Interviewer: The target is an EscE/YscE/SsaE family type III secretion system needle protein co-chaperone from Vibrio, with this sequence: MATITELEDRLKADNHGQYKHELEALLELHILALSTRLKQGCEPDIYQRSQVQLDACLASKRVISTLWQRYHKASEQLFTAKS

The starting nanobody, numbered sequentially along its chain, is: EVQLQASGGGLVQAGGSLRLSCAASGRTSSNSPMAWFRQAPGKEREFVTAISWRGNYTSYTDSVKGRFTISRDNAKNTVYLEMNSLKPEDTAVYYCATIDIDYNEDKGEYSYTLYWGQGTQVTVSS

A model of the two together, with the target as the first chain:
């Protein structure tokens, strides 16, 4: 499991978005699976845990996108202009 | 909203092959995964396979691994399921699904909507 510092370091080094895309793809598959389980129904304790996991996946998607943009959108513009 | 149309089902003998298609239309600008589910008579709808928007990650339920292949063509907004070495237990209505994930800046929260296709019947005779 990556720490916050390790995640930030990997996203900062991810100049072409490959790592970001890998994380997004895994999150998207989890979100789809969890949302389907919740819609179809399950035991109450599984339902509660699945809802927490779904909320975490959605929040993680936002965090990853925000961090990547913070590290690369402004840096990409500066680097491209000087090159 | 998203509309999904699954097609390509039919009757096939055990050991045979089929190729299903799922075309998406409507609000297609979202970067969404696509999945196939199936439902046999008297059973709950079950997950079969899924593919990420970019196609770089796939997932398969154990019973179809090595026999089914999911792929997508984003220029056509279409996902495919190649089904090989079909078995009678693969008999089901096959449904495609997608999820539209949206961020509401006013509420500071994500929401999602799950969309289903109509389904296409696959029947595998022994």
């Amino acid at each position: 499991m990556a720490t916050i510092t390790e995640l930030e370091d990997r996203l900062k080094a991810d100049n072409h978005g490959q790592y970001k895309h890998e994380l997004e793809a895994l999150l998207e598959l989890h979100i789809l699976a969890l949302s389907t389980r919740l819609k179809q129904g399950c035991e109450p304790d599984i339902y509660q845990r699945s809802q927490v996991q779904l909320d975490a996946c959605l929040a993680s998607k936002r965090v990853i996108s925000t961090l990547w943009q913070r590290y690369h959108k402004a840096s990409e513009q500066l680097f491209t202009a000087k090159s | 909203e998203v509309q999904l149309q699954a097609s390509g089902g039919g009757l096939v003998q055990a050991g045979g092959s089929l190729r299903l298609s799922c075309a998406a239309s409507g609000r297609t600008s979202s970067n969404s995964p696509m999945a196939w589910f199936r439902q046999a008579p008297g059973k709950e709808r079950e997950f079969v396979t899924a593919i990420s928007w970019r196609g770089n990650y796939t997932s398969y339920t154990d019973s179809v691994k090595g026999r089914f292949t999911i792929s997508r063509d984003n220029a056509k907004n279409t996902v495919y399921l190649e089904m090989n070495s079909l078995k009678p237990e693969d008999t089901a209505v096959y449904y495609c699904a997608t999820i539209d994930i949206d961020y509401n800046e006013d509420k500071g929260e994500y929401s999602y909507t799950l969309y289903w296709g109509q389904g296409t019947q696959v029947t595998v005779s022994s």

Designer: Every structure and binding change discussed here is a computational prediction, not an observation.

Interviewer: What does Leu114Asp do in the binder's CDR3?

Designer: Predicted binding is essentially unchanged. The leucine has no lasting contact, whereas the aspartate forms a salt bridge with target Lys39, and binder Ile101 now meets target Glu28. The ion pair may only repay the cost of drawing two charges out of water. The starting design remains the current lead.

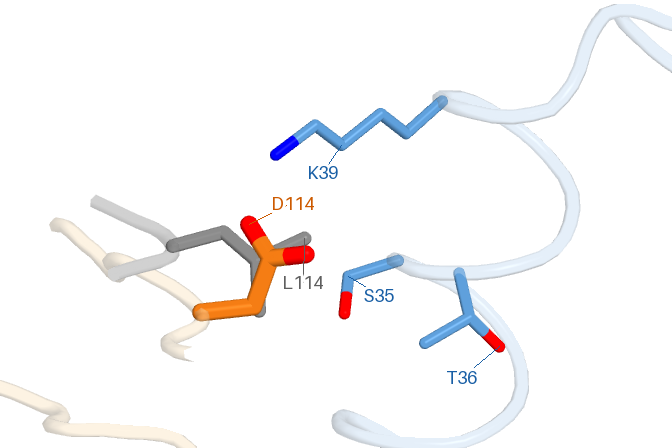
Leu114Asp near target Ser35, Thr36 and Lys39, with the old side chain gray, the new one orange and target residues blue. Each close-up shows one of several predicted models, with close polar atoms joined by dashes; the text goes by what most predictions agree on, which may be fewer bonds.

Interviewer: How about Arg54Lys + Tyr112Trp, in CDR2 and CDR3?

Designer: The pair is predicted to diminish binding. Neither original residue holds a steady contact, and the variant has no reliable placement on the target, so the contacts offer no explanation.

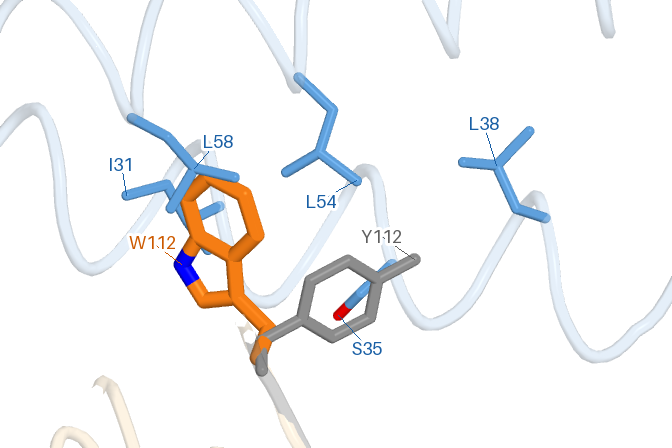
Tyr112Trp, overlaid on the earlier pose, near target Ile31, Ser35, Leu54 and Leu58.

Interviewer: And Ser52Phe + Tyr103Phe, in the same two loops?

Designer: That comes out behind in the prediction. Neither old side chain engages the target consistently, and the new binding geometry is uncertain. The bulky ring at binder position 52 might crowd the interface, but the lost hydroxyl at 103 could also matter.

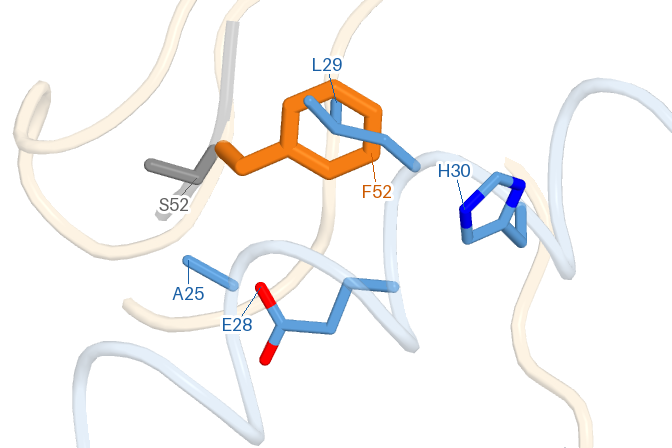
Ser52Phe, overlaid on the earlier pose, near target Ala25, Glu28 and Leu29.

Interviewer: What happens with Ser52Asp alone?

Designer: It is predicted to be tolerated, with no real gain. The aspartate grazes target Leu26 as the binder shifts. Binder Glu44 gains a backbone hydrogen bond with target Gln40, and binder Ile99 meets target Ala25. However, binder Arg54 approaches the similarly charged target Arg10, which may offset those additions. The replacement is not kept.

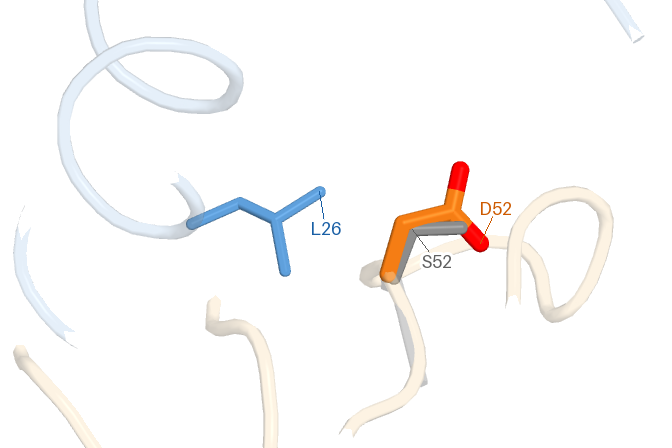
Ser52Asp near target Leu26, with the old binder overlaid on the new pose.

Interviewer: What about Tyr57Val + Ser111Asp + Leu114Asp?

Designer: Predicted binding is improved, and this becomes the current lead. In CDR2, Tyr57 rests against target Leu26 only, while the smaller valine fits against Ala25, Leu26 and Leu29, a nonpolar patch that suits it. In CDR3, Asp111 makes no steady contact, and Asp114 lies along target Lys39 and forms the salt bridge.

The pose also shifts. Binder Asn31 hydrogen-bonds to target Lys61, binder Asn56 to the backbone of target His21, and binder Tyr112 settles against target Leu58. Asp114 alone was neutral, so the gain probably needs at least one of the other replacements.

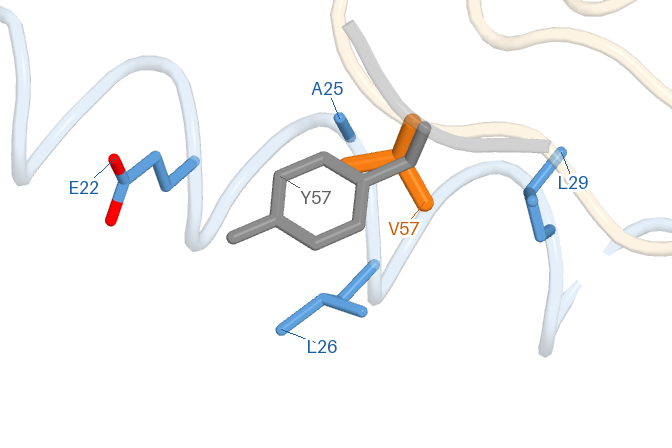
Tyr57Val near target Glu22, Ala25, Leu26 and Leu29.

Interviewer: What if those positions change again, with Val57Gly + Asp114Asn?

Designer: This is predicted to boost binding and becomes the current lead, retaining Asp111. Glycine only brushes target Ala25 and Leu29. Asparagine gives up the salt bridge and instead sits against target Ser35 with a hydrogen bond, a natural pairing of neutral polar groups.

Other contacts disappear: binder Asn31 with target Lys61, binder Phe37 with target Leu32, and binder Ile99 with target Ile31. The contacts therefore explain the gain poorly, though glycine may let CDR2 sit more comfortably.

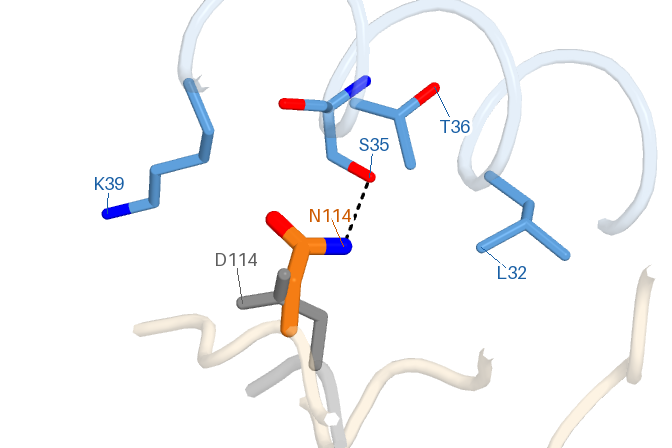
Asp114Asn near target Leu32, Ser35, Thr36 and Lys39.

Interviewer: How does Ser52Arg + Tyr103His fare?

Designer: It is predicted to be severely damaging. In the current lead, binder Ser52 nestles against target Ala25, and binder Tyr103 lies against target Arg62 and hydrogen-bonds to it. The variant has no dependable pose. Arginine may be too long for the serine's space, and histidine may not reach the tyrosine's partner.

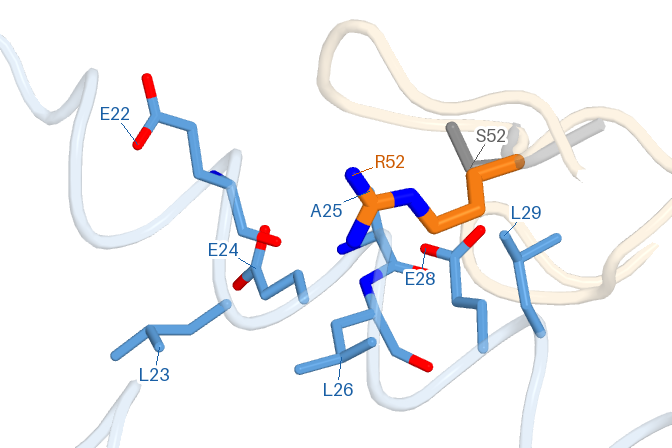
Ser52Arg, overlaid on the earlier pose, near target Glu22, Ala25, Glu28 and Leu29.

Interviewer: And Gly57Tyr + Tyr112Ser?

Designer: Predicted binding is reduced. The restored Tyr57 contacts target Leu26 and Leu29, but Ser112 offers just a hydrogen bond to target Ser35, where the ring covered Ser35, Lys39 and Leu54. Binder Tyr103 also stops resting against target Arg62. Binder Ile99 and Ile101 reach target Ile31, and binder Asn114 hydrogen-bonds to target Thr36, evidently without compensating. Either replacement could be responsible.

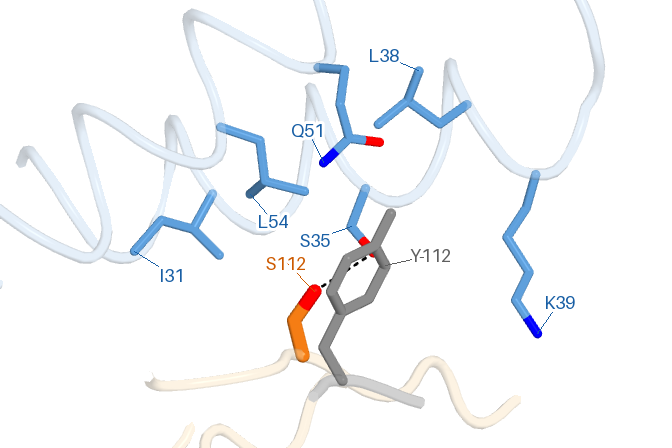
Tyr112Ser near target Ser35, Leu38, Lys39 and Leu54.

Interviewer: What comes of Gly57Ser + Tyr103Trp?

Designer: The prediction is about level, so the current lead stays. The small serine touches target Ala25, and tryptophan keeps a ring against target Arg62 without the hydrogen bond. Binder Ile101 trades target Leu58 for Ile31, while binder Tyr110 gains target Lys61 and binder Tyr112 gains Leu58. It looks like an even exchange.

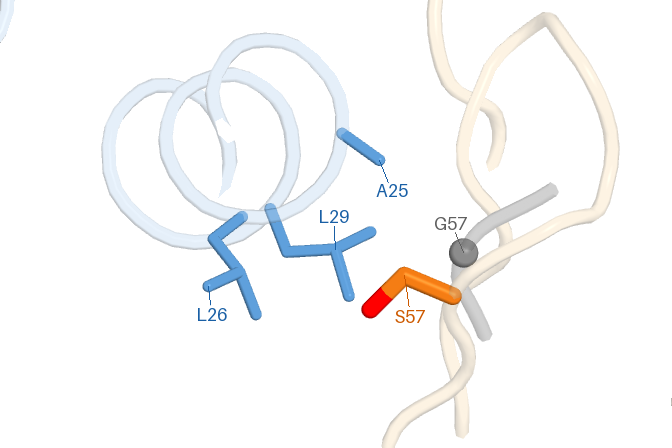
Gly57Ser near target Ala25, Leu26 and Leu29.

Interviewer: What does Ile99Val do in CDR3?

Designer: It is computed to be favorable and joins the current lead. Isoleucine contacts target Leu32, whereas valine, one carbon smaller, contacts both Ile31 and Leu32. Framework Phe37 of the binder regains Leu32, and binder Ile101 moves from target Leu58 to Ile31 and Lys61. Trimming the side chain plausibly lets this hydrophobic cluster fit more closely around the target helix.

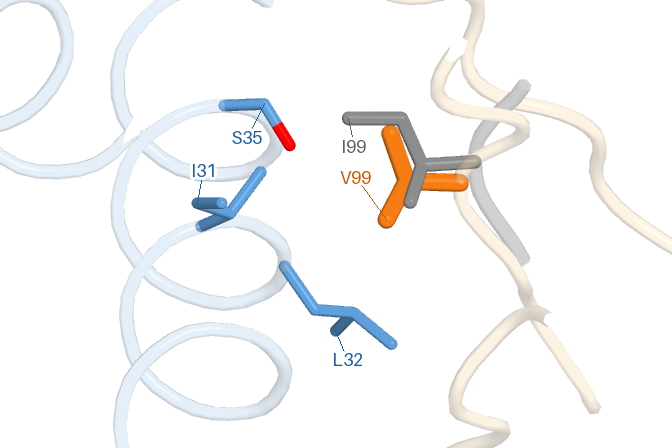
Ile99Val near target Ile31, Leu32 and Ser35.

Interviewer: How about Ala35Leu in CDR1 with two CDR2 replacements, making Ala35Leu + Trp53Met + Arg54Lys?

Designer: That comes out far behind in the prediction, with no trustworthy pose. In the current lead, binder Ala35 sits against target Leu32, Trp53 makes a backbone hydrogen bond with target Glu28, and Arg54 both touches and hydrogen-bonds to target His21. Leucine might overfill the space beside Leu32, and the other two might unsettle CDR2, but their effects cannot be separated.

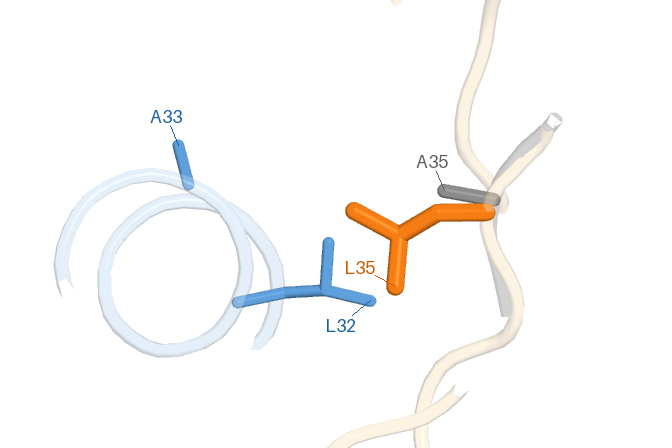
Ala35Leu, overlaid on the earlier pose, near target Leu32 and Ala33.

Interviewer: And Pro33Val + Ser52Phe?

Designer: The combination is computed to be unfavorable, and the binder docks differently. In CDR1, Pro33 lies against target Glu28 and Leu32, but valine lands on Ala25 and Leu26. Phe52 leaves the serine's spot at target Ala25 for Tyr19, Glu22, Leu23 and Leu26. The ring finds plenty to touch, apparently at the cost of a better overall arrangement.

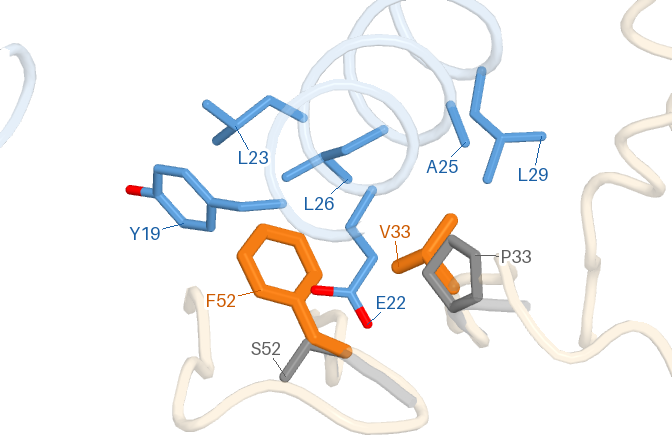
Pro33Val + Ser52Phe near target Tyr19, Glu22, Ala25 and Leu26, with the old binder overlaid on the new pose.

Interviewer: What about Arg54His + Tyr110Ala + Tyr112Met?

Designer: Predicted binding is sharply reduced. His54 preserves both interactions with target His21, which points toward the CDR3 replacements. Tyr110 spans target Leu58, Lys61 and Arg62, where a ring can lie along the long basic side chains, and alanine keeps only Leu58. Met112 retains target Leu54 and Leu58 but loses Ser35.

The neighboring cluster loosens too. Binder Phe37 loses target Leu32, binder Val99 loses target Ile31, and binder Ile101 slips from target Lys61 to Leu58.

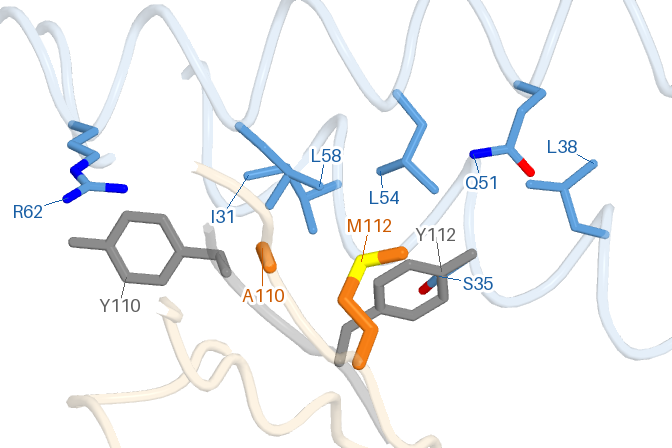
Tyr110Ala and Tyr112Met near target Ser35, Leu54, Leu58 and Arg62.

Interviewer: What is the result of Gly57Pro + Asn114Gly?

Designer: It is computed to be strongly unfavorable, with a different pose. Proline loses even the glycine's light contact with target Ala25 and Leu29. Gly114 merely skims target Leu32, where asparagine hydrogen-bonded to Ser35 and leaned on Ser35 and Lys39. Constraining one loop while removing a polar anchor from another could explain the move.

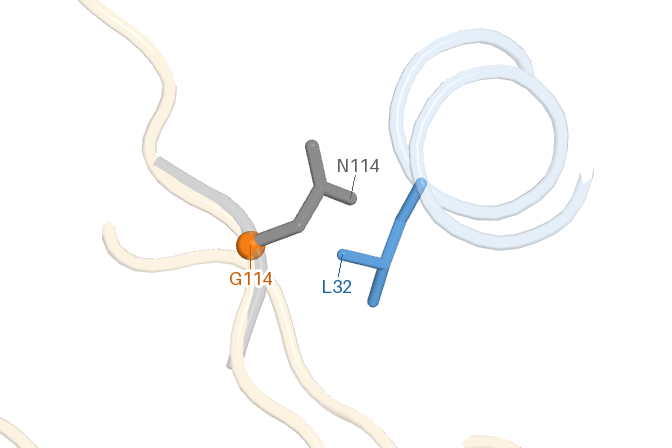
Asn114Gly near target Leu32, with the old binder overlaid on the new pose.

Interviewer: And Tyr112Glu by itself?

Designer: Predicted binding holds about steady, and the current lead is retained. Glutamate exchanges the ring's contacts with target Ser35, Leu54 and Leu58 for one with Ile31, while binder Ile101 picks up target Glu28. So an aromatic residue seems dispensable here, and the earlier setbacks involving position 112 cannot simply be blamed on losing its ring.

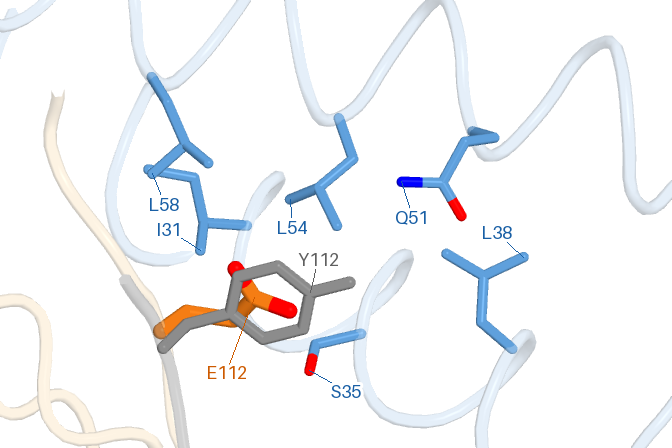
Tyr112Glu near target Ile31, Ser35, Leu54 and Leu58.

Interviewer: How does Pro33Tyr + Ile101Val do?

Designer: The pair is predicted to diminish binding greatly, and its placement is unresolved. Binder Pro33 normally fits against target Glu28 and Leu32, and binder Ile101 bridges target Ile31 and Lys61. Tyrosine may be too large for the first site, or valine too short for the second.

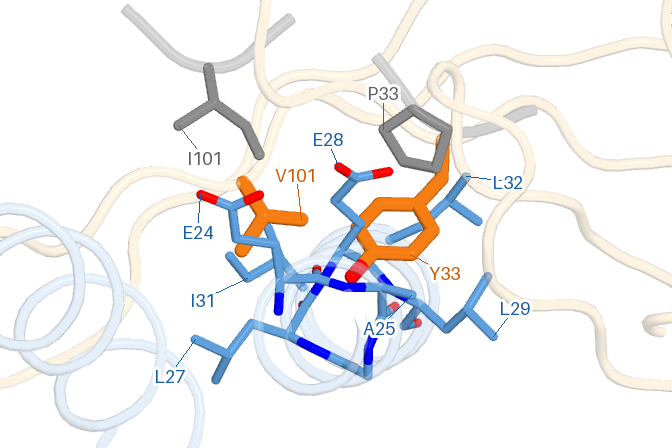
Pro33Tyr + Ile101Val, overlaid on the earlier pose, near target Glu28, Leu29, Ile31 and Leu32.

Interviewer: What about Thr58Leu in CDR2?

Designer: Predicted binding is effectively the same, so it is not adopted. Both side chains make only glancing contact with target Leu29. Extra hydrophobic surface probably earns little at an edge where it stays unburied.

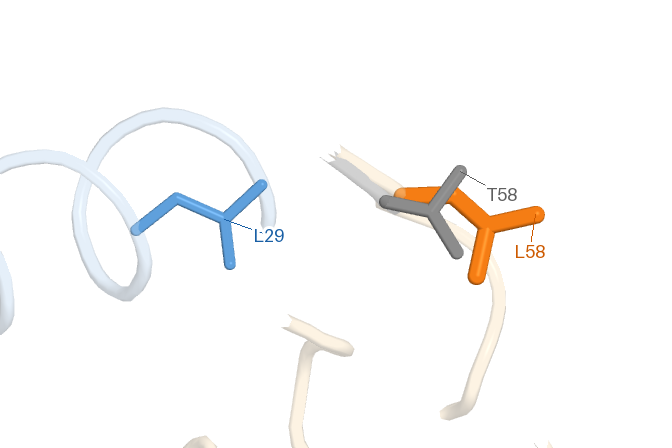
Thr58Leu near target Leu29.

Interviewer: And Ile51Glu + Ser52Ile + Tyr110Phe?

Designer: This is predicted to be highly damaging, and no convincing pose emerges. In the current lead, binder Ile51 is just within reach of target Leu29, Ser52 meets target Ala25, and Tyr110 covers target Leu58, Lys61 and Arg62. A charge at 51 might disturb the nanobody's fold, and isoleucine might crowd Ala25. The missing tyrosine hydroxyl cannot be judged separately.

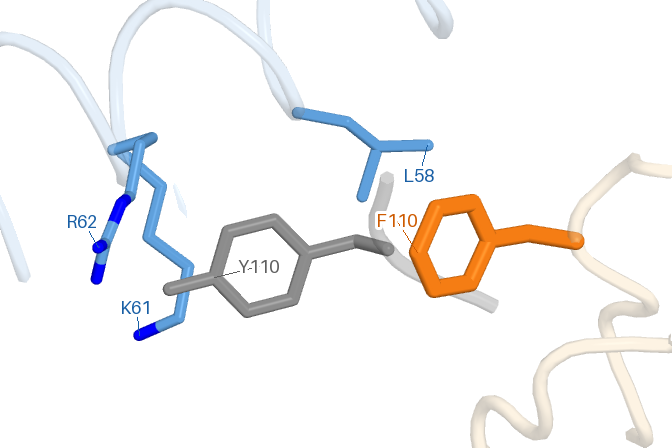
Tyr110Phe, overlaid on the earlier pose, near target Leu58, Lys61 and Arg62.

Interviewer: What does Tyr110His + Asn114Asp give?

Designer: It comes out behind in the prediction. Histidine keeps target Leu58 but loses Lys61 and Arg62. Aspartate still hydrogen-bonds to target Ser35 and touches Lys39, though without a salt bridge. Binder Ile101 slides from target Lys61 to Leu58, and binder Tyr112 loses Leu58. The smaller ring is a plausible cause, although the added charge may contribute.

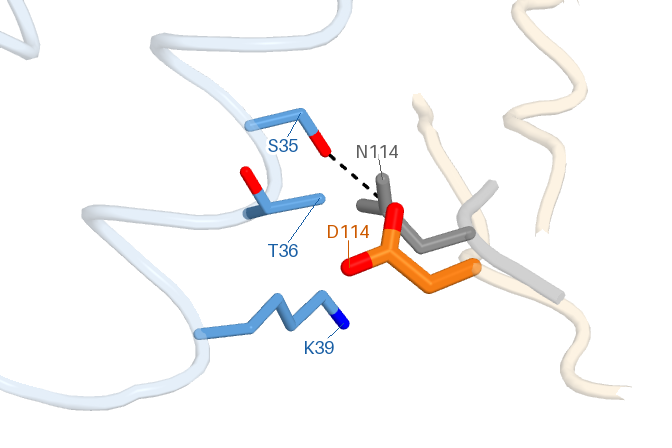
Asn114Asp near target Ser35, Thr36 and Lys39.

Interviewer: Which design is best overall?

Designer: The one carrying Tyr57Gly + Ile99Val + Ser111Asp + Leu114Asn. It comes out far ahead of the start in predicted binding, with a confidently modelled interface. Its sequence is: EVQLQASGGGLVQAGGSLRLSCAASGRTSSNSPMAWFRQAPGKEREFVTAISWRGNGTSYTDSVKGRFTISRDNAKNTVYLEMNSLKPEDTAVYYCATVDIDYNEDKGEYDYTNYWGQGTQVTVSS

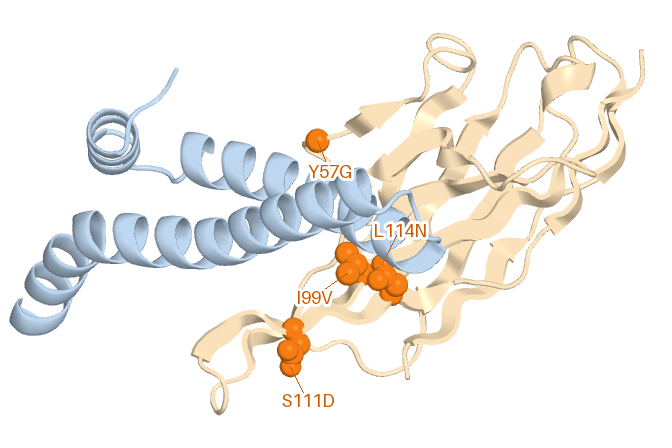
The whole final complex, with the target pale blue, the binder pale orange and side chains that differ from the start as orange spheres.

Interviewer: What does this target want from a binder?

Designer: The predictions favor a close hydrophobic fit around target Ile31 and Leu32, supplied by compact binder residues Pro33, Ala35, Val99 and Ile101. Framework Phe37 adds to it, and both Phe37 and Trp116 rest on target Thr36. Valine at 99 is the only improvement traced to a single replacement.

On the neighboring helix, they favor binder Tyr110 across target Leu58, Lys61 and Arg62. Binder Tyr112 covers target Ser35, Leu54 and Leu58, but glutamate is tolerated in its place. Polar contacts complete the site: binder Arg54 and Asn56 with target His21, Trp53 through a backbone hydrogen bond with target Glu28, and a neutral Asn114 with target Ser35. Near target Ala25, small residues at binder positions 52 and 57 do best.

The predictions discourage bulk at binder positions 33, 35 and 52, shrinking the ring at 110, and proline at 57 with glycine at 114, though all those warnings come from combined replacements. They also give no reward for simply adding a salt bridge to target Lys39 or a larger hydrophobic side chain at the edge.